User: The target is the UvrB interaction domain of Geobacillus stearothermophilus: GSHMGSPEEYRELVVSLRVGMEIERNALLRRLVDIQYDRNDIDFRRGTFRVRGDVVEIFPASRDEHCIRVEFFGDEIERIREVDALTGEVLGEREHVAIFPASHFV

The starting nanobody, numbered sequentially rather than by an antibody scheme, is: QVQLQESGGGLVQAGGSLRLSCAASGSSVSKNSVTWYRQAPGKQREWVATMDRTGDIYYASSVEGRFTLSRDNAKNTVYLQMNSLKPEDTAVYYCNLRRGNGGYWGQGTQVTVSS

Predicted complex (target, then binder):
Amino acid sequence: GSHMGSPEEYRELVVSLRVGMEIERNALLRRLVDIQYDRNDIDFRRGTFRVRGDVVEIFPASRDEHCIRVEFFGDEIERIREVDALTGEVLGEREHVAIFPASHFV
Amino acid sequence: QVQLQESGGGLVQAGGSLRLSCAASGSSVSKNSVTWYRQAPGKQREWVATMDRTGDIYYASSVEGRFTLSRDNAKNTVYLQMNSLKPEDTAVYYCNLRRGNGGYWGQGTQVTVSS
């Protein structure tokens, strides 16, 4: 079986996303859950994601005020944008992003 | 020590139903995410469905509308209700419980759907 909190396992759990990538929205959500992100459509903070239709927003555990907005068209990532988590202001466009696991101990 | 035991597999005709169980010990199904995967001979393991620790449920498109996850906390067990089964659902089904960054697997249960 797997080991909780292993440093070697941490590297293997990075979620890499790229514009043009074929991935179902729900498959992305499952991968975020696998690396300890929680869904919270109301209290959006570090280590959470929220879902509104074809848009998934991820608040990386390693960032304080910027989140990643992933926009789907069908089963394809159409856009990745960096946005202000509080205001929703688009801060920039991304071609790719790496999402690192949220810290979590049970 | 976390242990998982799948059960409920068997032979069923196309259009039929089965309910799989994943019984856990050593960790709570209500405090962790539980995922079903399946693997057919000669194919890669395929994600089927996940219930996360907040209780939200996500299905792969190939099973959405036909399969339903549920949980019985008193029995520390997660169920996969499989309706409208098709021959392409034939596979060994595995449950996986993730606690922190660790994952735990059962030994699997065979589902065979005949035409």

Expert: All structures and binding outcomes here are computed predictions, not measurements.

User: The first mutant is N32→G + T50→S. Binder N32 in CDR1 has no stable target contact, while T50 in CDR2 rests against target R30. What happens?

Expert: It is a far poorer predicted binder, with no reliable placement on the target. Glycine may loosen CDR1, or threonine's methyl may be missed. The starting design remains the parent, the design each mutant builds on.

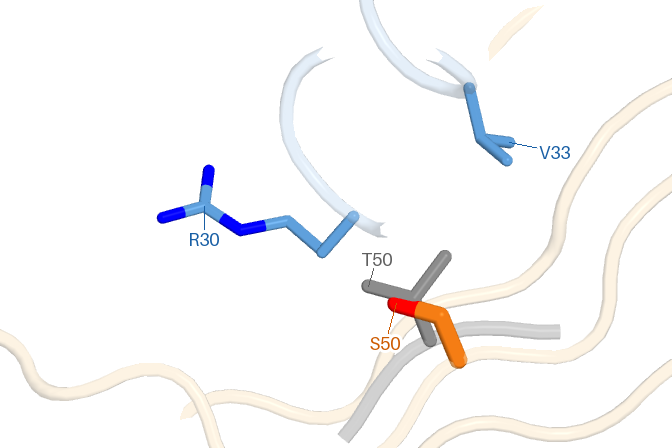
Binder T50→S near target R30 and V33, with the old side chain gray, the new one orange and target residues blue. Here and below, any dashes link polar atoms that lie close in one sampled model; the description keeps to bonds found in a majority of the models.

User: What about R98→H in CDR3? The arginine lies against target D34 and hydrogen-bonds to its backbone.

Expert: This too is a much poorer predicted binder, and its position is uncertain. Histidine, shorter and mostly neutral, probably cannot replace a long, positive side chain beside that aspartate.

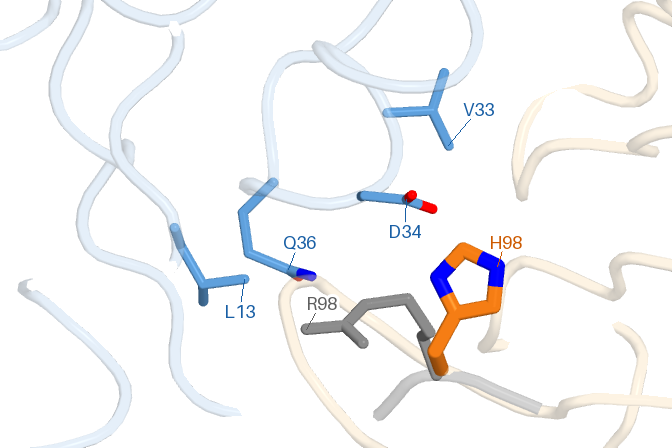
Binder R98→H, overlaid on the parent's pose, with target L13, V33, D34 and Q36.

User: And D56→H, where the CDR2 aspartate only grazes target R39?

Expert: The mutant is a better predicted binder and becomes the parent. H56 settles against target R39, suggesting that a ring's broad surface serves better here than a poorly placed negative charge.

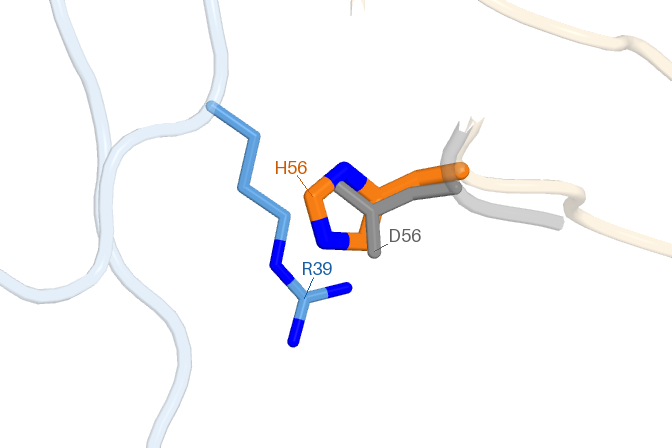
Binder D56→H beside target R39.

User: How does R98→K + N101→V + G102→L fare in CDR3? R98 holds target D34 through packing, a salt bridge and a backbone hydrogen bond. N101 touches target L13 and bonds to the S103 backbone, while G102 skims target M4.

Expert: It is a better predicted binder, and all three replacements carry forward. K98 still touches target D34 and V101 target L13, without the old polar bonds; L102 has no consistent partner. Valine may suit its hydrophobic neighbour, but no replacement can be credited alone.

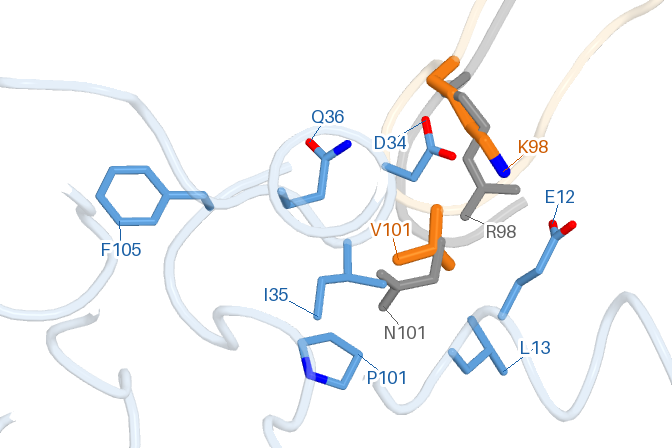
Binder N101→V and R98→K among target E12, L13, D34, I35, Q36, P101 and F105.

User: Take D52→L + R53→V + T54→R in CDR2. D52 meets target V33 and T54 target D38, while R53 hydrogen-bonds to target Q36 and forms a salt bridge with D38.

Expert: The result is a far poorer predicted binder with no dependable pose. Losing the charge pair with target D38 is a plausible cause, though the other replacements could also disturb the loop.

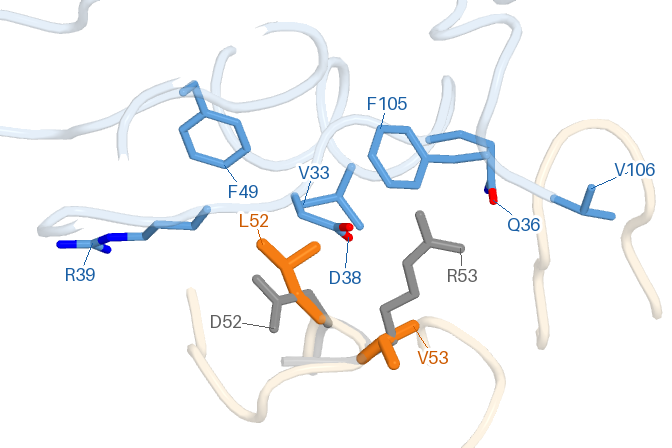
Binder R53→V and D52→L, overlaid on the parent's pose, with target V33, Q36, D38, R39, F49, F105 and V106.

User: What of I57→L + R99→Q, in CDR2 and CDR3? Neither old residue consistently touches the target.

Expert: Predicted binding is essentially unchanged, so the parent stays. Neither new side chain engages the target, which probably explains this, although binder W105 gains contact with target E9.

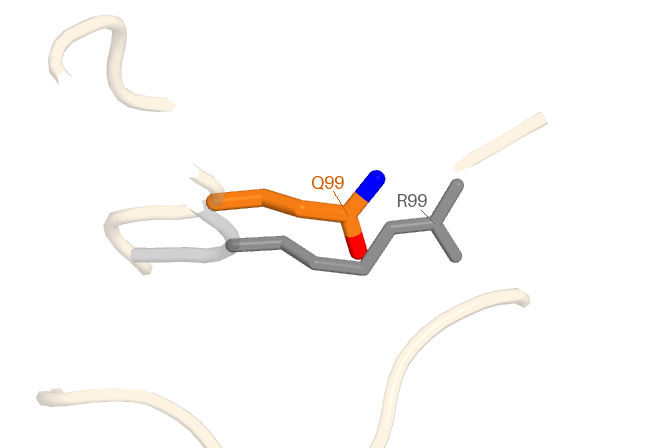
Binder R99→Q, with no target residue near enough to draw.

User: Binder Y58 in CDR2 sits against target N26, L29 and R39. What does Y58→W do?

Expert: It makes a much poorer predicted binder. Tryptophan keeps target N26 and L29, bonds to the N26 backbone and reaches R30 and V33, but leaves R39. The larger ring may fit awkwardly despite its new contacts.

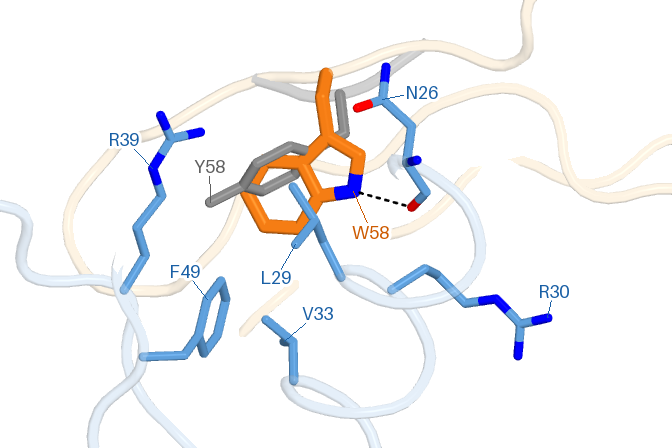
Binder Y58→W with target N26, L29, R30, V33, R39 and F49.

User: And T50→W + V101→Y? In the parent, T50 only brushes target R30 and V33, and V101 touches target L13.

Expert: That is a poorer predicted binder. W50 presses against target L29, R30 and V33, and Y101 against target L13, I35, Q36 and F105. The pose shifts: binder T35 and Y58 gain hydrogen bonds to target R30 and R39 respectively, while binder S61 loses its backbone bond to target E24. The added bulk seems to displace the nanobody.

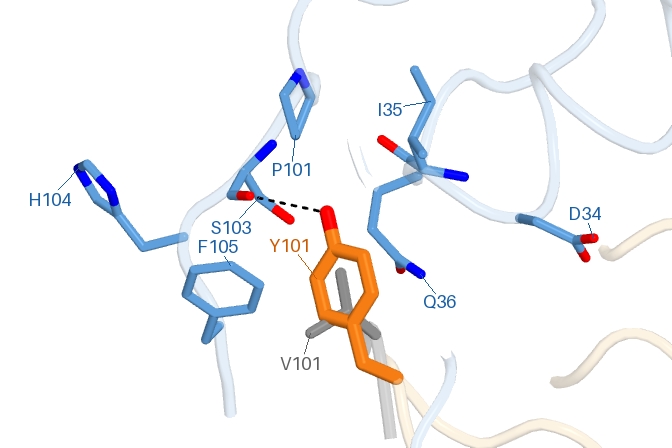
Binder V101→Y with target D34, I35, Q36, P101, S103, H104 and F105.

User: Consider T35→L + R53→T. T35 in CDR1 grazes target D34; R53 bonds to target Q36 and D38.

Expert: The pair gives a poorer predicted binder. L35 reaches target R30, but T53 scarcely meets target D38, and binder W47 and T54 lose target A27 and D38 respectively. The missing salt bridge may matter, though its effect is not isolated.

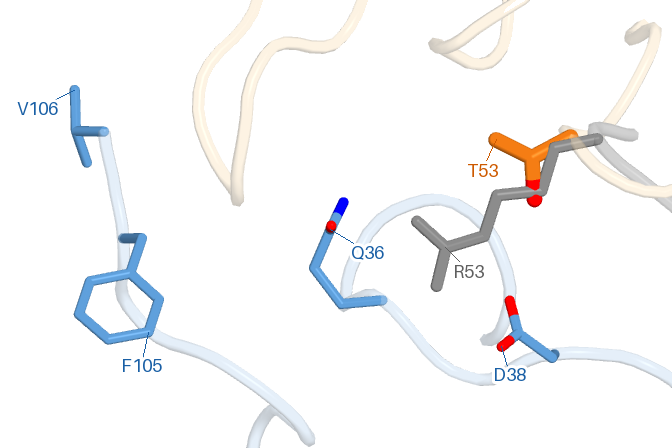
Binder R53→T with target Q36, D38, F105 and V106.

User: What about S33→N + Y58→F? S33 in CDR1 lightly touches target V33, and Y58 meets target N26, L29 and R39.

Expert: This mutant is a far poorer predicted binder. N33 bonds to the target V33 backbone, and F58 trades target R39 for V33. Hydrogen bonds from binder Y37 to target R30 and binder R53 to target Q36 disappear. Either replacement could be unsettling these neighbours.

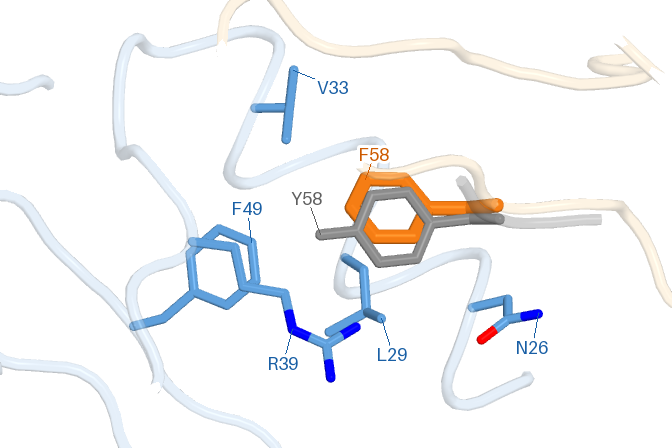
Binder Y58→F with target N26, L29, V33, R39 and F49.

User: How about R53→K + R99→Q? R53 bonds to target Q36 and D38, while R99 has no regular partner.

Expert: It is a better predicted binder and the new parent. K53 keeps the salt bridge to target D38 without the Q36 bonds, binder T54 leaves D38, and Q99 skims target F105 and V106. Elsewhere, binder L4 bonds to target S2, and binder N96 and K98 to target E9. R99→Q made little difference alongside I57→L, so lysine is the likelier contributor, perhaps by allowing a small readjustment.

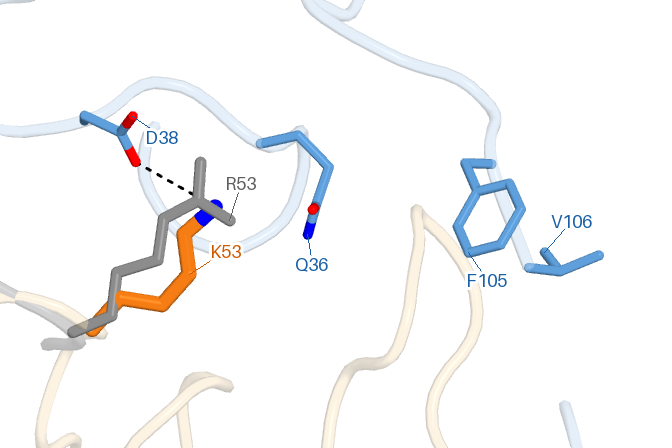
Binder R53→K with target Q36, D38, F105 and V106.

User: Next is L102→F + G103→F + Y104→I in CDR3. L102 now lies against target G5, E9 and Y10, the G103 backbone bonds to target G5 and E9, and Y104 touches target M4.

Expert: A far poorer predicted binder results. F102 only grazes target H3 and M4, F103 meets target D34, and I104 has no stable contact. Binder K98 gains a bond to the target D34 backbone, but the recently gained links to target S2 and E9 vanish. Bulky rings probably prevent the loop's close approach.

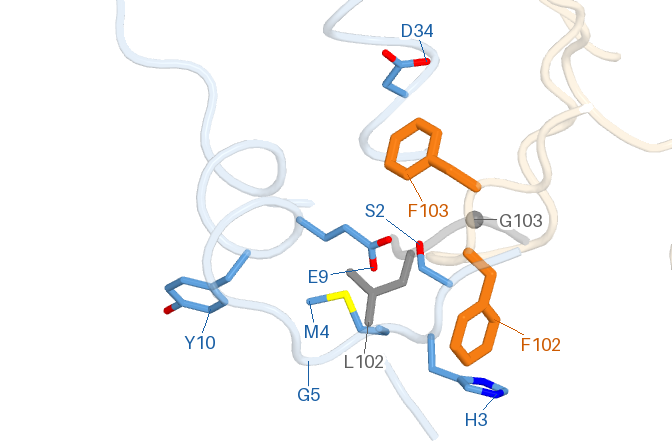
Binder G103→F and L102→F with target S2, H3, M4, G5, E9, Y10 and D34.

User: What does Y58→F do alone? The tyrosine still contacts target N26, L29 and R39.

Expert: It yields a much poorer predicted binder. F58 touches target L29, V33, R39 and F49 but leaves N26, and binder L4, N96 and K98 lose their bonds to target S2 and E9. Only a hydroxyl is removed, so that group probably helps position the ring, although it shows no hydrogen bond in the parent.

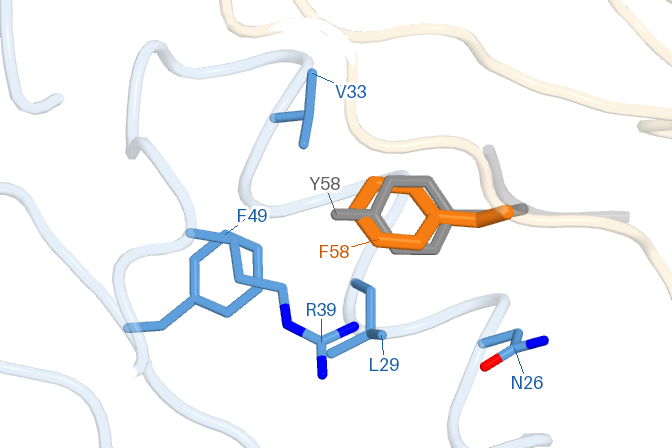
Binder Y58→F among target N26, L29, V33, R39 and F49.

User: And N96→Y, where the CDR3 asparagine hydrogen-bonds to target E9?

Expert: This is a poorer predicted binder. Y96 hardly reaches target E9, binder K98 loses target E9 and D34, and binder L4 loses target S2. Tyrosine may be too large for this polar cluster.

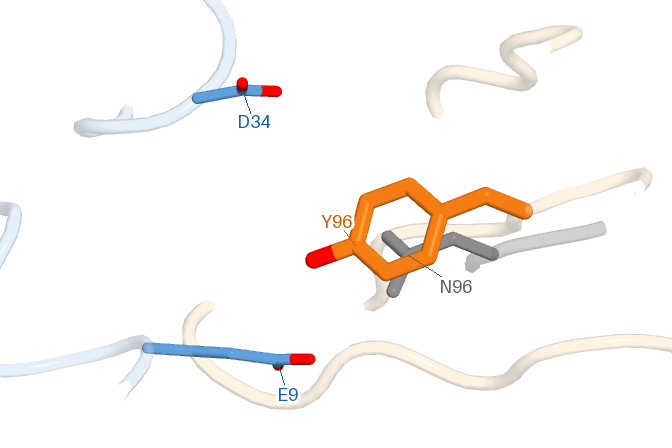
Binder N96→Y with target E9 and D34.

User: Binder Y59 in CDR2 bonds through its backbone to target N26. What follows from Y59→R?

Expert: The mutant is a poorer predicted binder. The backbone bond persists, so the contacts do not explain the decline.

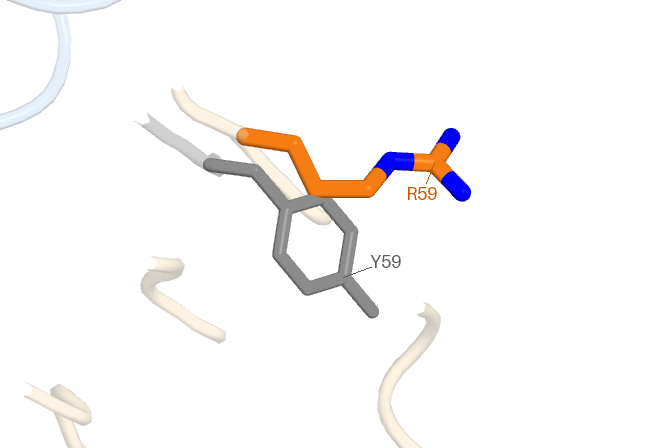
Binder Y59→R, with no target residue near enough to draw.

User: What about K98→H? The lysine forms a salt bridge with target E9 and rests against target D34.

Expert: Histidine makes it a poorer predicted binder. H98 keeps target D34 but loses the bridge, and binder L4, L102 and G103 lose links to target S2, E9 and G5 respectively. As with R98→H, length and positive charge appear to matter.

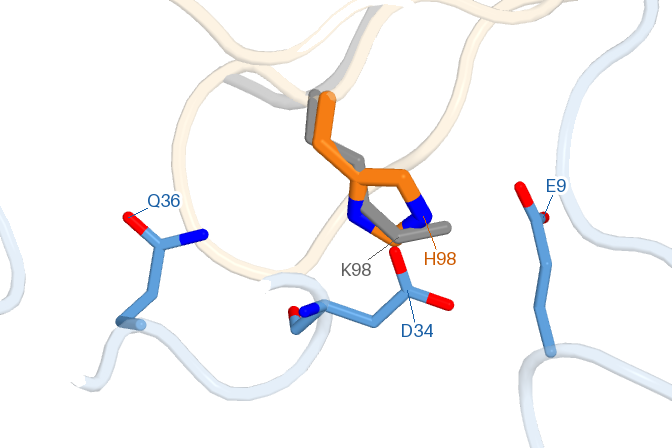
Binder K98→H with target E9, D34 and Q36.

User: Which design is best overall?

Expert: The one carrying R53→K + D56→H + R98→K + R99→Q + N101→V + G102→L, a far better predicted binder than the start, with a confidently modelled interface.

Its sequence is: QVQLQESGGGLVQAGGSLRLSCAASGSSVSKNSVTWYRQAPGKQREWVATMDKTGHIYYASSVEGRFTLSRDNAKNTVYLQMNSLKPEDTAVYYCNLKQGVLGYWGQGTQVTVSS

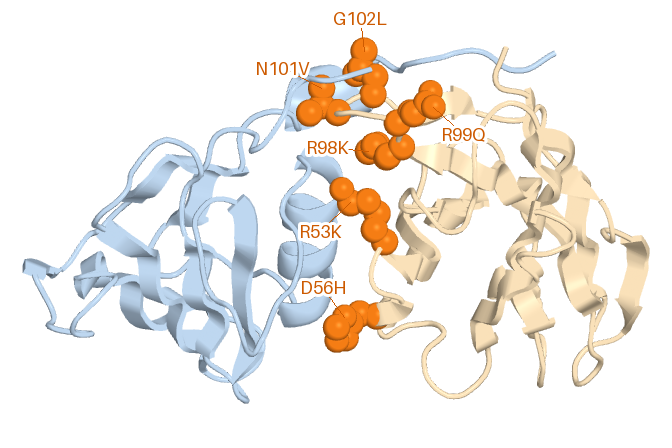
The final complex, with the target pale blue, the binder pale orange and side chains that differ from the start as orange spheres.

User: What does this target want from a binder?

Expert: The predictions favor long, positive side chains at binder positions 53 and 98, facing target D38 and E9 or D34; the best design has lysine at both. They favor tyrosine at 58 against target N26, L29 and R39, histidine at 56 beside target R39, and compact, polar asparagine at 96 for target E9.

In the modelled CDR3, hydrophobic V101 and L102 cover target L13 and Y10, while G103 brings the backbone close to target G5. Framework Y37, W47 and S61 hold the target's E24 to R30 stretch, and framework L4 and W105 its N-terminal end.

The predictions disfavor histidine at binder position 98, phenylalanine or tryptophan at 58, tyrosine at 96 and arginine at 59. Less certainly, since the replacements come in combinations, they disfavor an uncharged residue at 53 and large rings at 50 or 101 to 103.